Q: The target is an RNA 2',3'-cyclic phosphodiesterase from Micromonosporaceae: MRLFVAIYPPDDVRKDLWQRLGPGRQGLTAIEKWHVTLAFLGEVSEECRPALEEALARVTVPRGRELRLRGGGDFGGRVIWAGVEGELGDLNEAVRAAARGVGVSPDGRPYTPHLTVSYASDDAVRQALDGYAGPSWTLGEIALVRVEPDGAYTTLRTW

The starting design is an 85-residue minibinder: SEREKLEKKMEKKYKKKMKKVRKIEKKFIPILKELRKQYKEAVKNGDTEKAIETLQKIIAVSKKYLNAIEAELEEVEEYFQFLSQ

Structure prediction before any mutation:
Amino acid sequence: MRLFVAIYPPDDVRKDLWQRLGPGRQGLTAIEKWHVTLAFLGEVSEECRPALEEALARVTVPRGRELRLRGGGDFGGRVIWAGVEGELGDLNEAVRAAARGVGVSPDGRPYTPHLTVSYASDDAVRQALDGYAGPSWTLGEIALVRVEPDGAYTTLRTW
Amino acid sequence: SEREKLEKKMEKKYKKKMKKVRKIEKKFIPILKELRKQYKEAVKNGDTEKAIETLQKIIAVSKKYLNAIEAELEEVEEYFQFLSQ
């Protein structure tokens, strides 16, 4: 099964960004799927899942840390994203270390915290992110998410 | 050069995933192009019923495309980040 670990900003934070980008705009990823990836784990066996969940349960999540969506960027013109203000590098490394401890090898570095809003080249979306400053939220839970065969995301567990 | 060595390493790491991304694009993009052409024709002809029906198909096919490709592109976001440096 294909797994990743992520943070889901609260509904009000995601709605603020959605309103900035223009409600009804085609080609955006679904707002209910919007997330900040901490680590993409790739293919993980069903047999490994219990050990992976146990290791993730031991990650010290810096709860209460202030985060906000700020500005944006793109990767290669293909991936348009909102930036994340607030420190996530330590949490990213802790999650990656937990995965490595159970034999799961997350992808390498460097980590650029971001929330992807489009996988299509769209200058209007990219420009709408310039100068964006969303409401802050406090870091709470991390989620283990499965990518379903049809591409839907299923949260398996949170901590 | 160090940059060239790193580029070759990243290409090798993501070669299989990029092949899958391109396969999904080849499946869906021509379908979407044809549907968009039909939509433009329906609007030009004032065929409101056909325009609405075609737009609904565009939305449904676009959703399938994004669902199929989104996870694959998320896995290769590191590669695209590297290429944009």

How does it sit on the target?

A: Mainly along its second helix. Binder Glu74 and Glu77 form hydrogen bonds, Glu72 and Glu75 pair with target Arg2, and binder Leu73 and Phe80 rest against aromatic side chains. All structures and outcomes here are computed predictions, not laboratory measurements.

Q: Round one is E77D. Binder Glu77 hydrogen-bonds to target His114, Thr116 and Tyr119 and lies against Val79. What is the predicted effect on binding?

A: It is greatly impaired, and no reliable pose emerges. Aspartate keeps the charge but is one carbon shorter, so it probably cannot reach those partners.

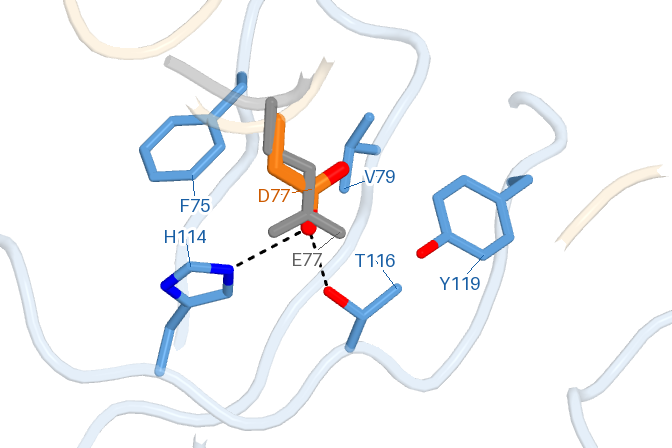
E77D near target His114, Thr116 and Tyr119, with the old side chain gray, the new orange and target residues blue. These views use one predicted model apiece and draw its polar contacts as dashes; the discussion ignores those that don't recur across predictions.

Q: Binder Glu75 forms a salt bridge with target Arg2 and touches Phe40. Claim: E75R makes a better predicted binder. Agree or disagree?

A: Disagree; it is modelled as far worse, with its placement uncertain. Reversing the charge likely turns attraction to Arg2 into repulsion.

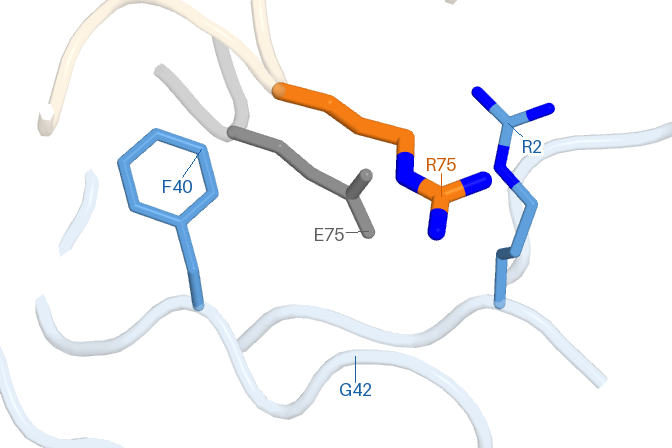
E75R beside target Arg2 and Phe40.

Q: Binder Ala68 only grazes target Asp150. Is weaker binding predicted with A68Y?

A: No, comparable binding is predicted, so the mutation is dropped. Tyrosine leans on Asp150 and their backbones hydrogen-bond, apparently to little benefit.

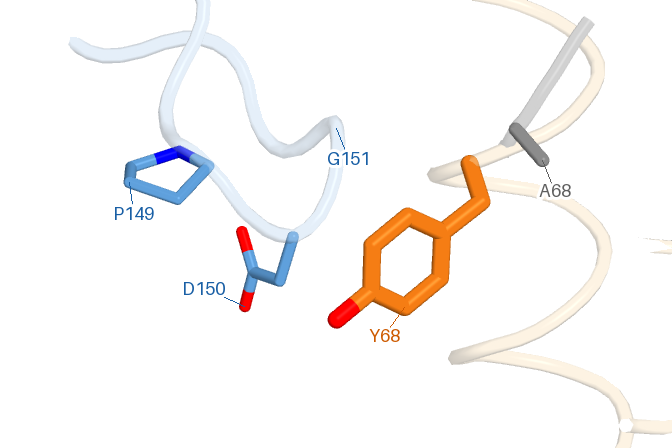
A68Y beside target Pro149, Asp150 and Gly151.

Q: Binder Lys20, on the first helix, has no lasting target contact. Could K20E tighten the hold?

A: No, the predicted hold stays similar. Glutamate finds no steady partner either, which may be why the charge matters little.

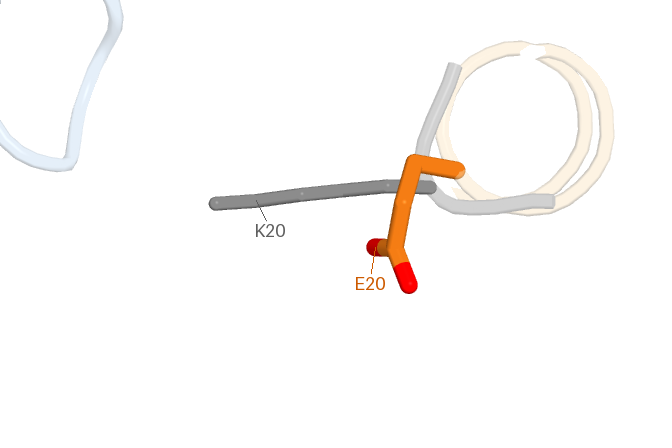
K20E, with the old binder laid onto the new pose and no target residue near enough to draw.

Q: Next is K13H+A71M. Binder Lys13 has no regular partner, while Ala71 brushes target Arg2, Val147 and Tyr153. What happens to predicted binding?

A: It falls sharply, leaving no dependable pose. Methionine may be too bulky for the space at 71, though the two mutations are not separated.

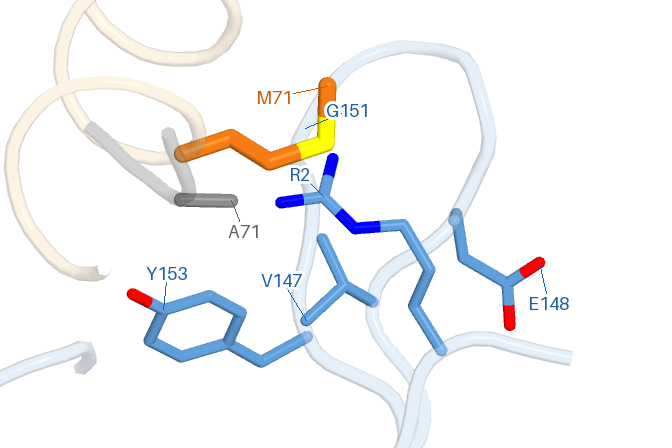
A71M near target Arg2, Val147 and Tyr153.

Q: E70D+A71E changes that alanine along with binder Glu70, which touches target Thr29 and pairs with Lys33. Would you agree that predicted binding improves?

A: No, it is much worse, and the pose is unresolved. Crowding at 71 is again plausible, as is lost reach at 70.

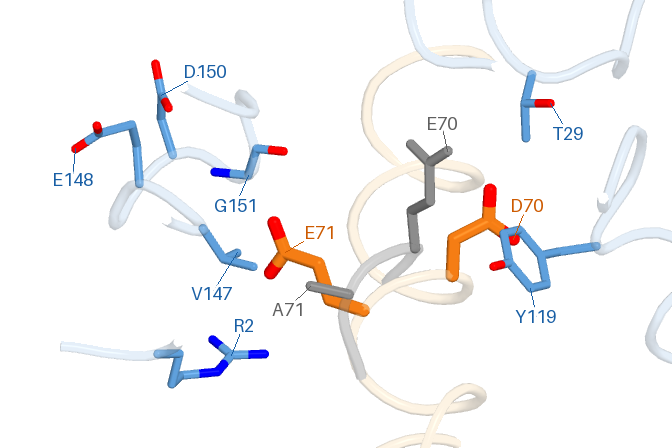
E70D+A71E laid onto the earlier design's pose, near target Arg2, Thr29 and Val147.

Q: Binder Ser84, near the second helix's end, skims target Asp74, Phe75 and Gly76. Should one expect S84F to bind less well?

A: Yes, weaker binding is expected. The ring may not fit, but there is no trustworthy pose to confirm that.

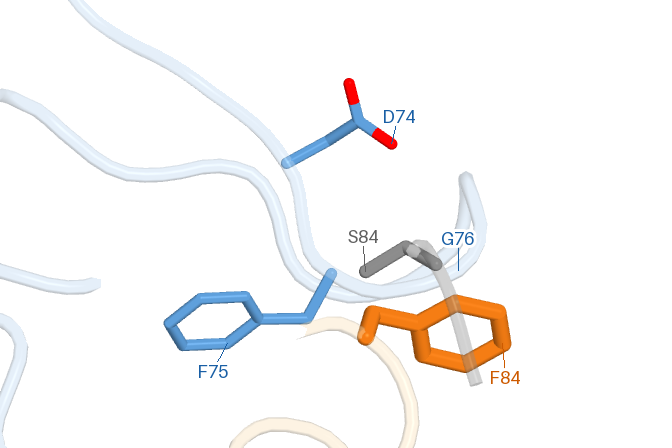
S84F beside target Asp74, Phe75 and Gly76.

Q: Round eight is K17R+E25L+E77D+F80M. Besides shortening Glu77, it replaces binder Lys17, near target Arg2; Glu25, paired with target Arg78; and Phe80, against target Phe75 and Arg78. Could the hold tighten?

A: No, a looser hold is predicted, with no settled pose. E77D is the likely suspect, although the loss is smaller than with that mutation alone.

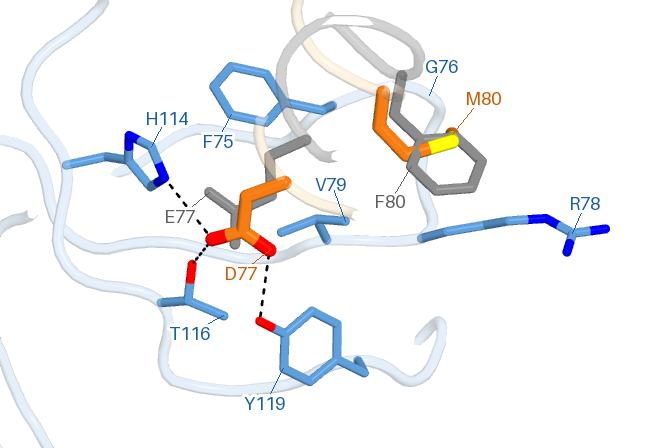
E77D+F80M near target Phe75, Arg78, His114 and Tyr119.

Q: E77K+F80W replaces the same hydrogen-bonding glutamate and packed phenylalanine. Its effect on modelled binding?

A: It impairs it, and the placement is unclear. Lysine cannot accept hydrogen bonds as glutamate does, a possible cause; tryptophan's share is unknown.

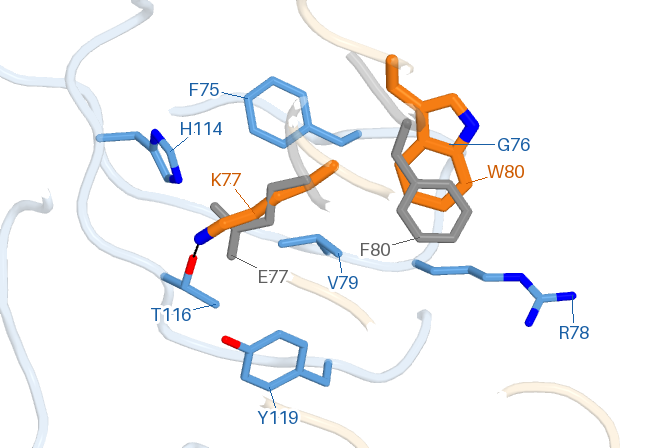
E77K+F80W near target Phe75, Arg78, His114 and Thr116.

Q: E70M removes the binder acid that pairs with target Lys33. Claim: it beats the start, still the best design so far. Agree?

A: Disagree; it is predicted to bind worse, without a convincing pose. Methionine perhaps offers too little to replace glutamate's contacts.

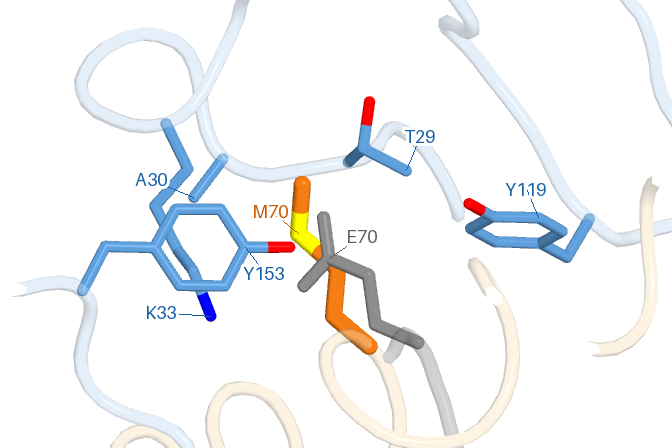
E70M near target Thr29, Lys33 and Tyr119.

Q: Binder Leu66 hardly reaches target Leu28. Is weaker binding predicted for L66K?

A: No, better binding is predicted, and L66K is carried forward. Lysine hydrogen-bonds to the Leu28 backbone and rests on target Thr29, suggesting that this loop suits a long hydrogen-bond donor.

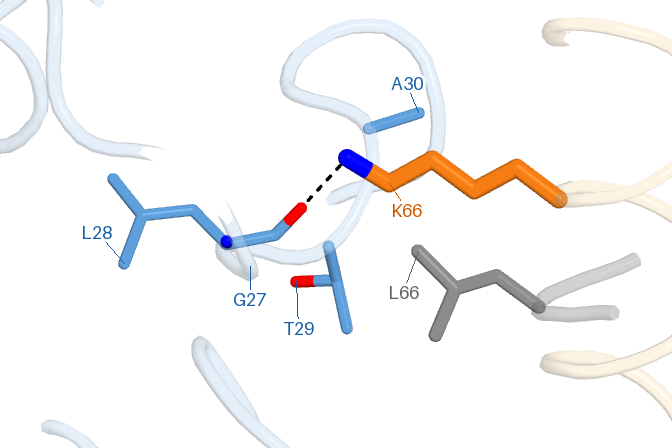
L66K beside target Leu28 and Thr29.

Q: Binder Glu70 now touches target Thr29 and Tyr119 and bonds to the Ala30 backbone. Binder Glu78 lies against target Arg109, near the like-charged Asp107. Could E70S+E78D give a tighter hold?

A: Yes, a tighter hold is predicted, and both are kept. Ser70 hydrogen-bonds to target Lys33 and touches Tyr119, while Asp78, still near Asp107, gains a salt bridge with Arg109. Either gain might outweigh the hydrogen bonds lost from binder Asn67 to target Lys33 and from binder Ala68 to target Asp150.

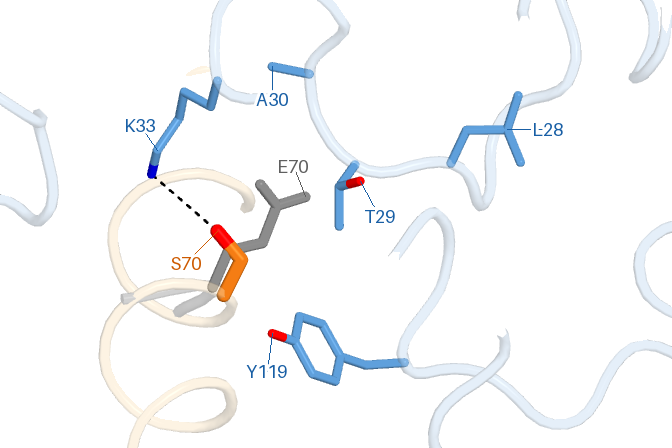
E70S near target Thr29, Lys33 and Tyr119.

Q: Then comes M10L+K66Q+A68M+S70E. Binder Met10 has no steady contact, Lys66 bonds to target Leu28, Ala68 grazes target Asp150 and Gly151, and Ser70 bonds to target Lys33. And predicted binding?

A: It improves, making this the best design so far. Gln66 keeps the backbone bond, Met68 settles on Asp150, Glu70 meets target Thr29 and Tyr119, and Leu10 stays uninvolved. Binder Asn67 regains its earlier bond to Lys33 and the Ala71 backbone bonds to target Arg2, though binder Asp78 loses its salt bridge. Better packing may help, but no single mutation can be credited.

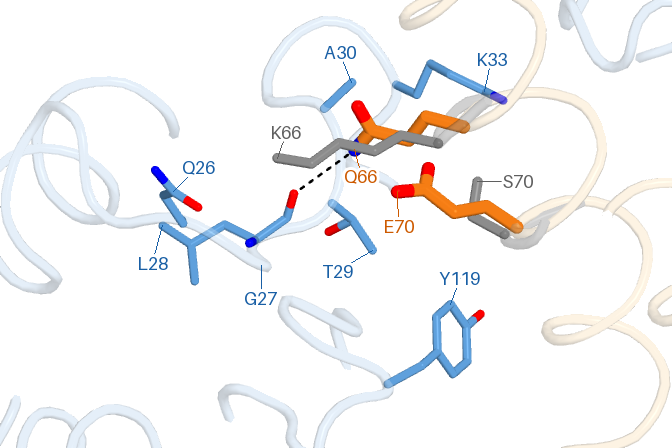
K66Q+S70E near target Leu28, Thr29 and Tyr119.

Q: E70W replaces that restored glutamate against target Thr29 and Tyr119. Claim: it outdoes the best design so far. Agree or disagree?

A: Agree; it is predicted to bind better and is kept. Tryptophan spreads across target Thr29, Ala30, Lys33 and Tyr119, although binder Gln66 loses its bond to target Leu28. A broad, rigid ring probably covers this patch better than flexible methionine, which was tried in a different background.

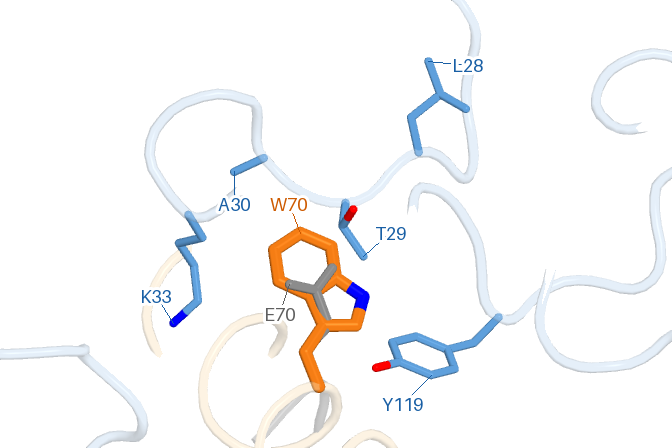
E70W against target Thr29, Ala30, Lys33 and Tyr119.

Q: Binder Lys64 rests on target Asp150, Leu73 on target Tyr119, and Phe80 on target Phe75, Arg78 and Val79, while Ser84 skims target Phe75 and Gly76. Would one expect K64A+L73K+F80K+S84F to bind less well?

A: Yes, far weaker binding is expected, with no credible pose. The lysines plausibly spoil hydrophobic packing, and S84F is unfavorable alone in the starting design, but the blame cannot be divided.

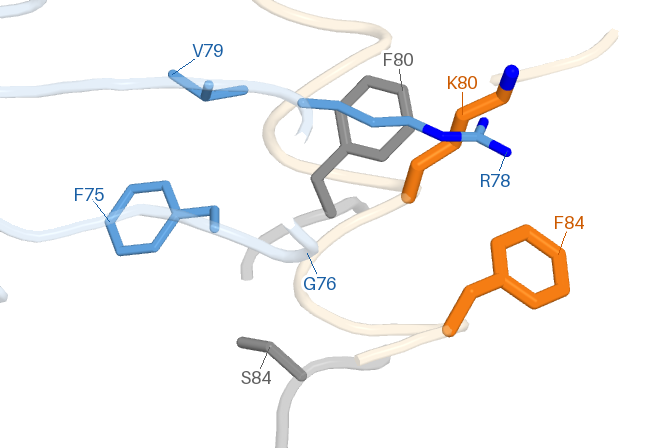
F80K+S84F laid onto the earlier design's pose, near target Phe75, Arg78 and Val79.

Q: Binder Trp70 covers its patch, and Glu74 hydrogen-bonds to target His35, Thr37 and Tyr153. Binder Asp78 touches target Arg109, and binder Gln85 brushes target Pro110. Could W70F+E74N+D78W+Q85E tighten the hold?

A: No, the modelled hold is looser. Phe70 keeps only target Thr29 and Tyr119, and Asn74 bonds to Tyr119 and Tyr153 but loses His35 and Thr37. Trp78 lies along the target loop from Asp107 to Pro110, while Glu85 remains peripheral. The losses at 70 and 74 may outweigh the new contacts.

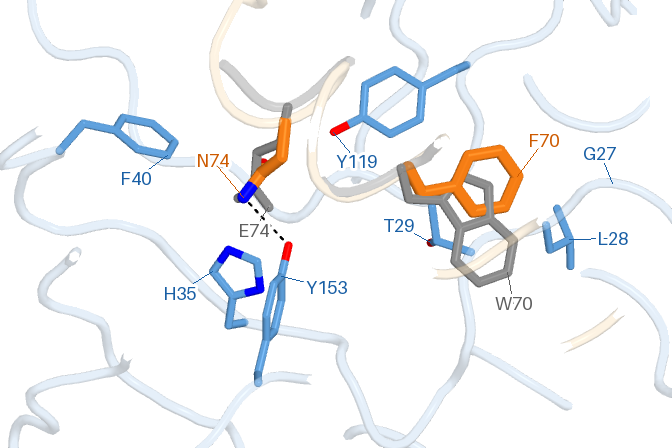
W70F+E74N near target Thr29, His35, Tyr119 and Tyr153.

Q: Which design comes out best overall?

A: The one from round fourteen, carrying M10L+L66Q+A68M+E70W+E78D: SEREKLEKKLEKKYKKKMKKVRKIEKKFIPILKELRKQYKEAVKNGDTEKAIETLQKIIAVSKKYQNMIWAELEEVEDYFQFLSQ

It is predicted to bind far better than the start, with a confidently modelled interface.

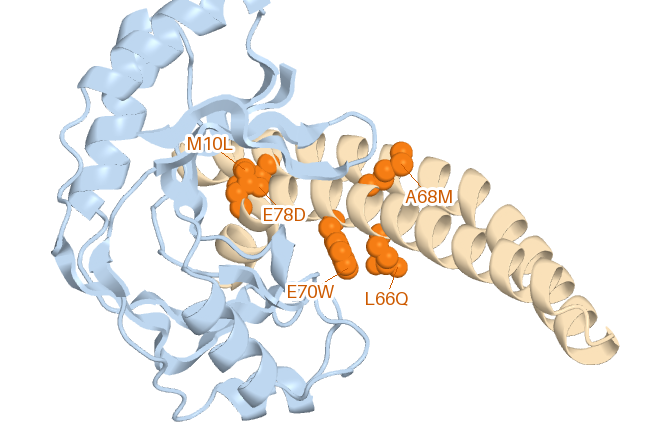
The final complex, with the target pale blue, the binder pale orange and side chains that differ from the start as orange spheres.

Q: So what does this target want from a binder?

A: The predictions favor a helix with an acidic center. Binder Glu77 reaches target His114, Thr116 and Tyr119, and binder Glu72 and Glu75 pair with target Arg2. Binder Glu74 bonds to target His35, Thr37 and Tyr153, though it is never changed alone.

Around that center they favor broad packing: tryptophan at binder position 70, and probably the hydrophobic Leu73 and Phe80. A long polar residue appears to suit 66, while Met68 and Asp78 are supported only in combination with other mutations.

They argue against shortening binder Glu77, placing a positive charge at 75 or putting phenylalanine at 84. Less certainly, they also disfavor enlarging Ala71 and introducing lysine at 73, 77 or 80.